Biochemist: A tryptophan stands out on a helix near the end of our target, a kinesin light chain sequence from Rotaria sp. Silwood2.

The target reads: MHPNLGDTFNNIGEIYLSNGHSYEARINLEKALEIRLKSLPTDHPTLSASYSNLGCAYDRMGNSGKAIEYHKKSLDISLKSMPKNHPDLATTYNNMAECYSELDDLALALFYHKKTLKIRLKSLSNDHPDIINSYSNIGSLYTDEQKYKLALKYLKKAISKSSSATITKNYWIVYVLI

The starting minibinder, 78 residues long, reads: MSKRRRRRRKREAEKYARLAKSLLKKDEKGIFSPELREALRNFIDEMEESGFEGEVTAEQRDFIYGAVMLWGKDEMKQ

Co-folded model of the target and the binder:
Amino acid sequence: MHPNLGDTFNNIGEIYLSNGHSYEARINLEKALEIRLKSLPTDHPTLSASYSNLGCAYDRMGNSGKAIEYHKKSLDISLKSMPKNHPDLATTYNNMAECYSELDDLALALFYHKKTLKIRLKSLSNDHPDIINSYSNIGSLYTDEQKYKLALKYLKKAISKSSSATITKNYWIVYVLI
Amino acid sequence: MSKRRRRRRKREAEKYARLAKSLLKKDEKGIFSPELREALRNFIDEMEESGFEGEVTAEQRDFIYGAVMLWGKDEMKQ
Repeated sequence: MHPNLGDTFNNIGEIYLSNGHSYEARINLEKALEIRLKSLPTDHPTLSASYSNLGCAYDRMGNSGKAIEYHKKSLDISLKSMPKNHPDLATTYNNMAECYSELDDLALALFYHKKTLKIRLKSLSNDHPDIINSYSNIGSLYTDEQKYKLALKYLKKAISKSSSATITKNYWIVYVLI
Repeated sequence: MSKRRRRRRKREAEKYARLAKSLLKKDEKGIFSPELREALRNFIDEMEESGFEGEVTAEQRDFIYGAVMLWGKDEMKQ
């Protein structure tokens, strides 16, 4: 039995997230999770989605620590139900990397962004936008660590597969900083 | 809360000040207009005077990015 009320609160929460109303999103998403936990098995994929949405909501509210807790709960379910190279796992790792970056834990942010890149390289085409974004994210982290030669290495990979103005700008910024 | 935001803001100010300094040093050909060179120098002075505690404004980011792209386009011609 799937309680439609849980889905209703989840949908409202997702709308608030997309509109930037993170506090309202969190309230509705927590209500959705409460209802779903009463009617679904603990390993149900719908709970993984609920945890992921709450992770995003807490991160946008500036509580990256709690966001990581929720993303770990989402990951625990996904690892049991998906192939290890599934793109959705890379999305979760990417979100965790962003949370660690907000916490100034650049080592863990780098670890999860590299884990993201590894999965995407195995599961997506070489010119897929998500691979390009992963190279760019790693380059940005190395820039933040002031490791400009390493940053340039990864930004070169991103720019070689994209003509994005943003990636080009980031490449030249690093080049000037060297 | 404000400690993390202040640290990130200072890191940003330091990064952009280093960028502006490098651009002025690299512009041996005189690609930048006198107005742009003055804006870059004034920005550096403002950041150093505040101990890099000041916020980098969107306008300041824009003219620094413009200088980066202008220099980069000229560098590509070689």

Where does it sit?

Structural biologist: Binder helix 3 lies against that tryptophan, Trp172. Helix 1 runs from the target's acidic Glu102 and Asp104 to its hydrophobic Ile173, Val176 and Leu177. Every structure and binding outcome here is computed, and none is measured.

Biochemist: What's the verdict on Glu75Pro in the binder?

Structural biologist: Neutral, with predicted binding about unchanged. Glu75, in helix 3, rests against the target's Trp172, whereas proline makes no lasting contact. Binder Met76 also leaves that ring, while Lys15 gains contact with the target's Leu177, perhaps compensating. The starting design remains our reference, the one to beat.

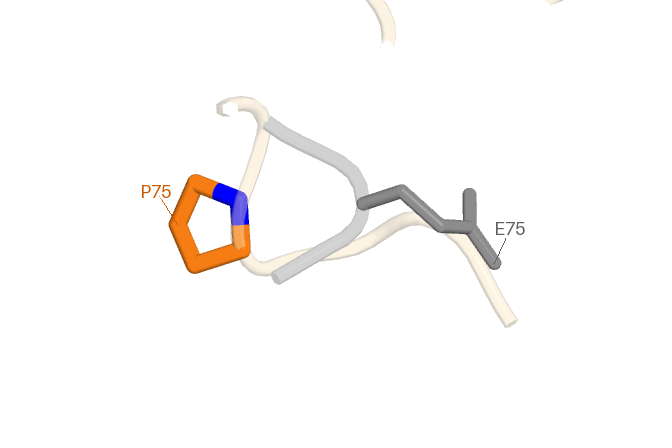
Glu75Pro, with the old binder laid onto the new pose, shows the old side chain in gray and the new in orange, with no target residue (otherwise blue) close enough to draw. Dashes in these pictures mark polar contacts in a single prediction; some don't hold up in repeat predictions, and the text doesn't count them.

Biochemist: Is Arg4Trp + Leu19Lys an improvement or a regression?

Structural biologist: A large predicted regression. In helix 1 of the reference, Arg4 touches the target's Leu103, and Leu19 nestles among its Ile173, Val176 and Leu177. The variant can't be placed reliably. Burying a charge in that hydrophobic patch is a plausible cause, but the two substitutions aren't separated.

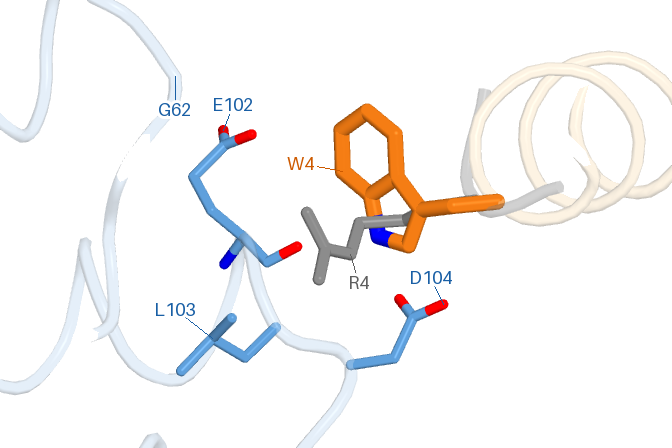
Arg4Trp, with the variant laid onto the earlier pose, is shown near target Gly62, Glu102, Leu103 and Asp104.

Biochemist: How does Glu75Val change affinity?

Structural biologist: It's predicted to raise it. Valine keeps the contact with the target's Trp172, and a nonpolar side chain may suit that ring better than a carboxylate, provided it reaches it, which proline doesn't. Elsewhere, binder Lys15 gains a salt bridge to target Asp144, Arg18 shifts its packing from target Tyr148 and Leu177 to Gln146, and Arg8 loses a hydrogen bond. This becomes the reference.

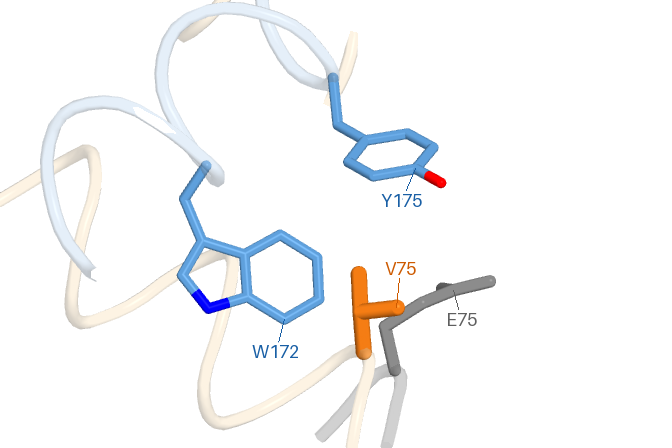
Glu75Val is shown beside target Trp172 and Tyr175.

Biochemist: Is Gly72Ala a neutral change?

Structural biologist: No, it's modelled as beneficial. Glycine only grazes the target's Trp172, while alanine's methyl group settles against it. Alanine also favors helices, so it may steady helix 3. Among other shifts, binder Arg8 regains its hydrogen bond to the target's Glu102 backbone, and Arg11 meets target Asp144 as Lys15 gives up its salt bridge there. Ala72 is carried forward with Val75.

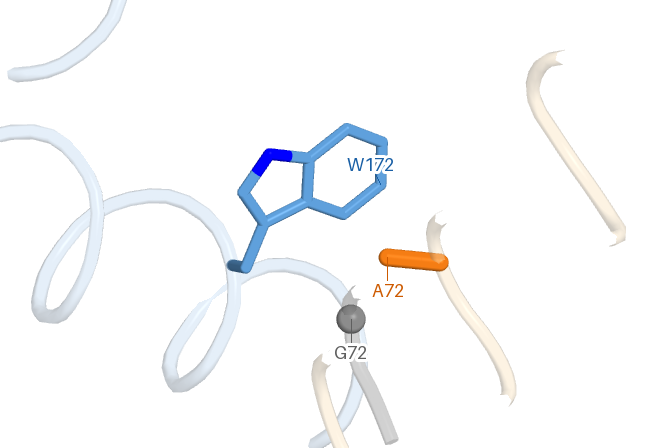
Gly72Ala is shown beside target Trp172.

Biochemist: What's the verdict on Trp71Ile?

Structural biologist: Neutral, with little change in expected binding. The binder's Trp71 lies against target Tyr175 and Val176, whereas isoleucine just brushes Val176. Val75, a turn along helix 3, picks up packing against target Trp172 and Tyr175, which may offset the missing ring. The reference keeps Trp71.

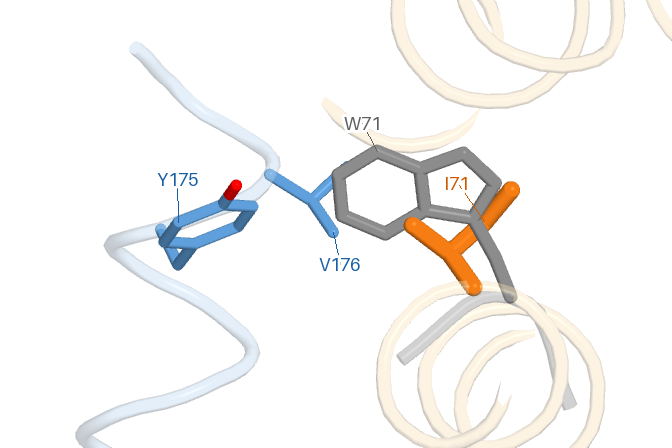
Trp71Ile is shown with target Tyr175 and Val176.

Biochemist: Does Arg4Lys + Lys26Arg improve on the reference or fall behind it?

Structural biologist: Neither; it's predicted to perform on par. Both helix 1 substitutions preserve positive charge and existing packing, position 4 against target Leu103 and Asp104, and position 26 against Val176. Lys4 adds a hydrogen bond to the target backbone at Glu102, and Arg26 adds one at Tyr175. Such bonds compete with water, which may be why they bring no clear gain. Neither substitution is kept.

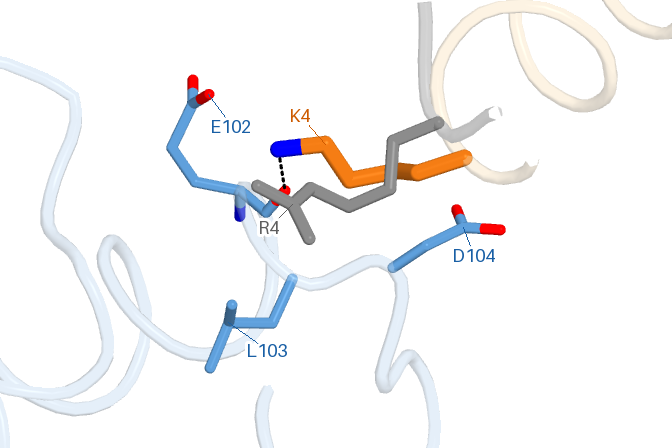
Arg4Lys is shown with target Glu102, Leu103 and Asp104.

Biochemist: What does Leu19Gly + Lys26Ala do to affinity?

Structural biologist: It lowers predicted affinity sharply, and no dependable pose emerges. Glycine removes the side chain that spans the target's Ile173, Val176 and Leu177, and may loosen helix 1. Alanine shortens another that reaches Val176. Both steps that replace Leu19 fare badly, which suggests it matters, though neither isolates it.

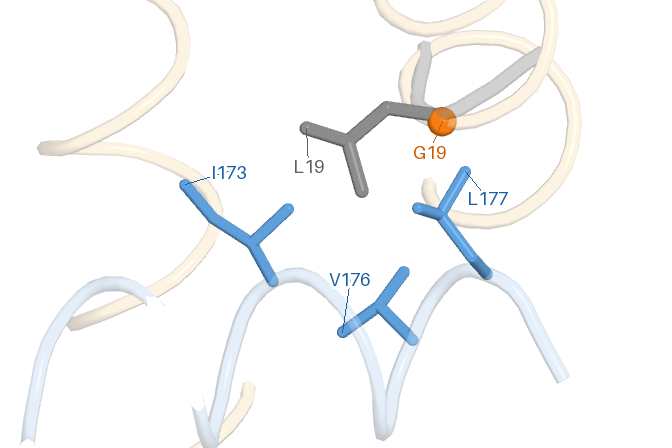
Leu19Gly, with the variant laid onto the earlier pose, is shown near target Ile173, Val176 and Leu177.

Biochemist: Is Met76Leu neutral as far as binding goes?

Structural biologist: Yes, according to the prediction. Near the end of helix 3, leucine leans on the target's Trp172 as methionine does, one hydrophobic side chain standing in for another. Binder Arg11 loses its contact with target Asp144 at no evident cost. Met76 stays.

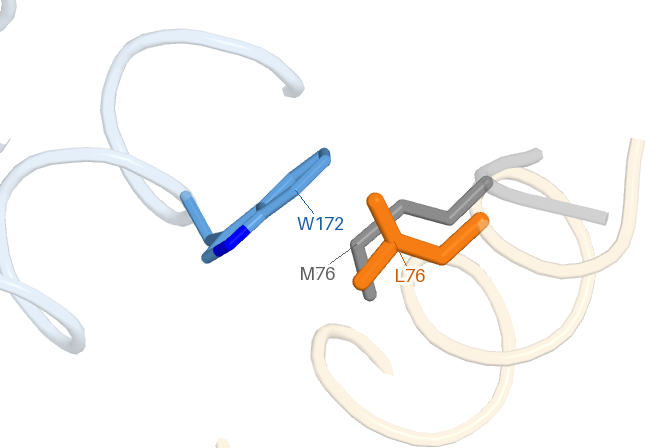
Met76Leu is shown beside target Trp172.

Biochemist: And the verdict on Leu23Phe?

Structural biologist: Unfavorable, with much weaker predicted binding. Phenylalanine touches the target's Val176, as leucine does, but its helix 1 neighbors Ser22 and Lys26 stop packing there, and Arg18 loses its hydrogen bond to the target's Leu177 backbone. The bulkier ring may wedge the helix out of position. A new hydrogen bond from binder Lys26 and extra packing by Val75 don't make up the loss.

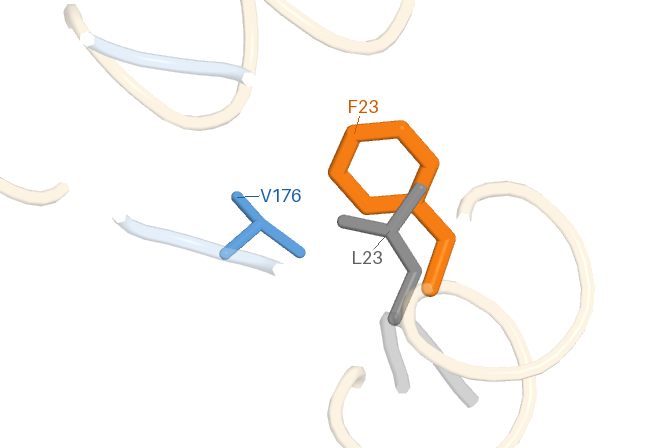
Leu23Phe is shown beside target Val176.

Biochemist: Is Ser22Pro a gain or a setback?

Structural biologist: A large setback in the modelling. Ser22 sits against the target's Val176, and with proline there is no trustworthy placement of the binder. Proline lacks the backbone NH needed for helical hydrogen bonding, so it probably distorts helix 1 just where it meets the hydrophobic patch.

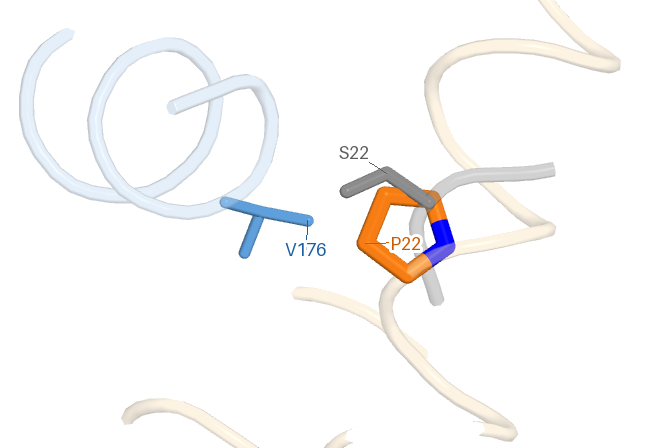
Ser22Pro is shown beside target Val176.

Biochemist: How does Leu23His affect affinity?

Structural biologist: It's expected to lower it greatly. Leucine gives the target's Val176 a nonpolar partner, while the histidine variant has no convincing pose. Polarity may contribute, but phenylalanine also does poorly here, so the position seems to prefer leucine's aliphatic shape to a flat ring. The reference stands.

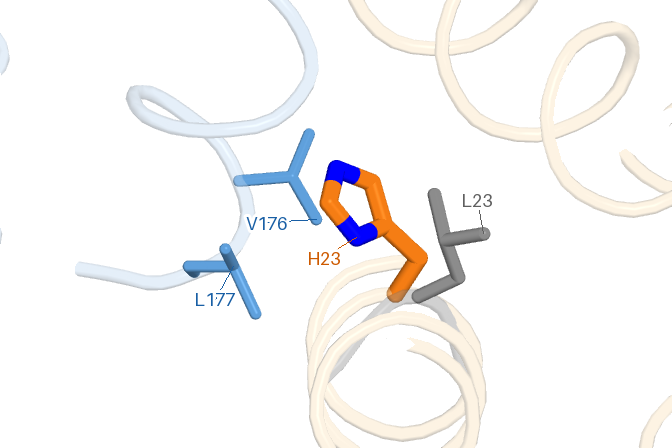
Leu23His, with the variant laid onto the earlier pose, is shown near target Val176 and Leu177.

Biochemist: Is Arg11Asn a neutral substitution?

Structural biologist: No, it's predicted to be detrimental. Arg11, in helix 1, forms a salt bridge with target Asp104 and touches Asp144. Asparagine holds neither contact, presumably because it is short and uncharged. Binder Arg8 forms its own bridge to Asp104, but that apparently isn't enough, and Arg11 stays.

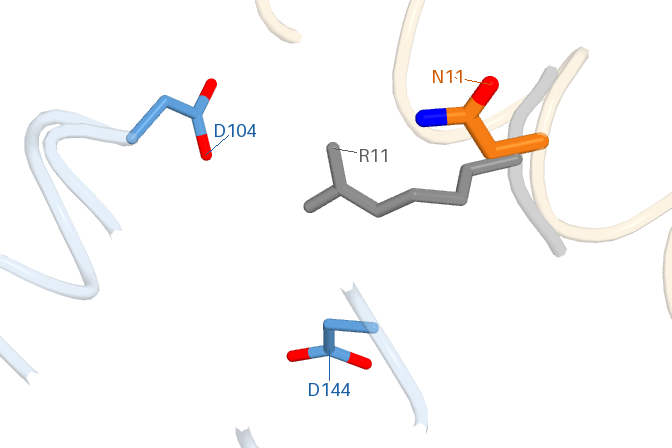
Arg11Asn is shown with target Asp104 and Asp144.

Biochemist: What's the verdict on Arg4Ile + Arg8Lys?

Structural biologist: Favorable: computed binding improves. Early in helix 1, Ile4 keeps the contact with target Leu103 and drops the one with Asp104. Lys8 retains arginine's hydrogen bonds to the target backbone at Ser101 and Glu102, but trades the salt bridge and packing with Glu102 for packing against Asp104. Isoleucine may be a better nonpolar partner for Leu103, though neither substitution can be credited alone. Both enter the reference.

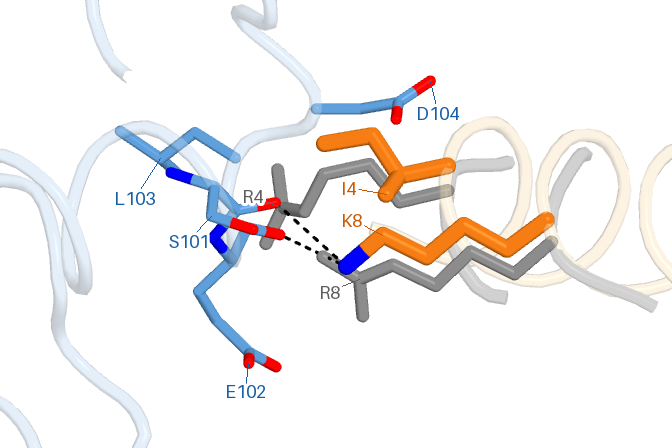
Arg4Ile + Arg8Lys is shown with target Ser101, Glu102, Leu103 and Asp104.

Biochemist: Is Lys26Phe an improvement or a regression against that reference?

Structural biologist: A large regression in predicted binding. Phenylalanine still touches the target's Val176, but binder Ser22 loses both its packing and a backbone hydrogen bond there, and Tyr65 comes off target Ile173. A rigid ring may crowd a spot that accommodates flexible lysine or arginine.

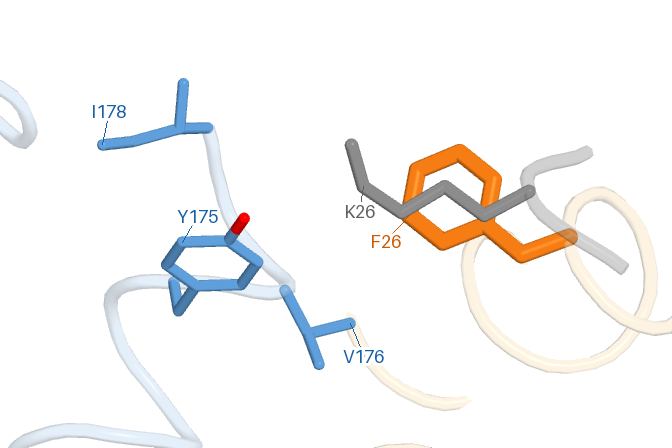
Lys26Phe is shown with target Tyr175, Val176 and Ile178.

Biochemist: How does Met76Glu change affinity?

Structural biologist: The prediction leaves it about unchanged. Glutamate lies against the target's Trp172, as methionine does. Since leucine is also tolerated, this position near the binder's end seems undemanding about charge. The substitution isn't kept.

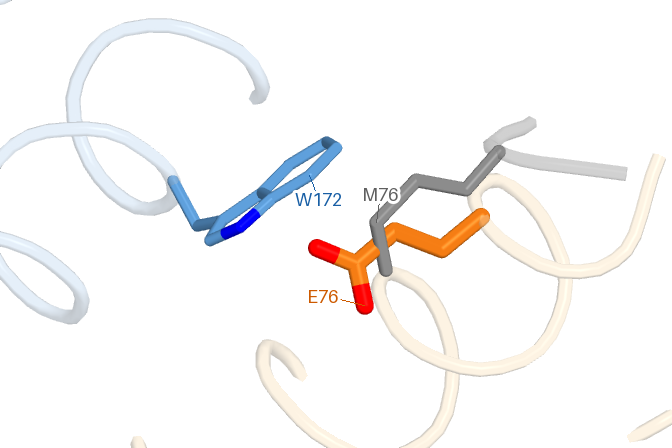
Met76Glu is shown beside target Trp172.

Biochemist: Which design comes out best overall?

Structural biologist: The one carrying Arg4Ile + Arg8Lys + Gly72Ala + Glu75Val. It's predicted to bind far better than the start, with a confidently modelled interface.

Its sequence is: MSKIRRRKRKREAEKYARLAKSLLKKDEKGIFSPELREALRNFIDEMEESGFEGEVTAEQRDFIYGAVMLWAKDVMKQ

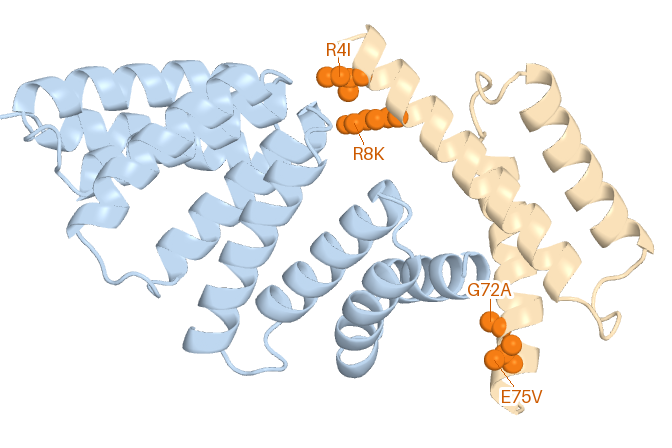
The final complex is shown with the target pale blue, the binder pale orange and the side chains that differ from the start as orange spheres.

Biochemist: So what does this target want from a binder?

Structural biologist: The predictions favor a close fit around the target's Ile173, Val176 and Leu177, supplied by binder leucines at 19 and 23, a small serine at 22 and a flexible lysine or arginine at 26. Toward target Asp104 they favor long, positive side chains, notably Arg11, with Arg7 also bridging there. Binder Ile4 and Lys8 are favored as a pair beside target Leu103.

Near the target's Trp172, they favor small nonpolar residues, alanine at binder position 72 and valine at 75, although Val75 has no steady contact in the final model, so packing may not fully explain its benefit. Binder positions 71 and 76 are more forgiving. The modelled losses argue against rings at 23 or 26, proline at 22, a short neutral residue at 11 and, on the evidence of paired substitutions only, lysine or glycine at 19.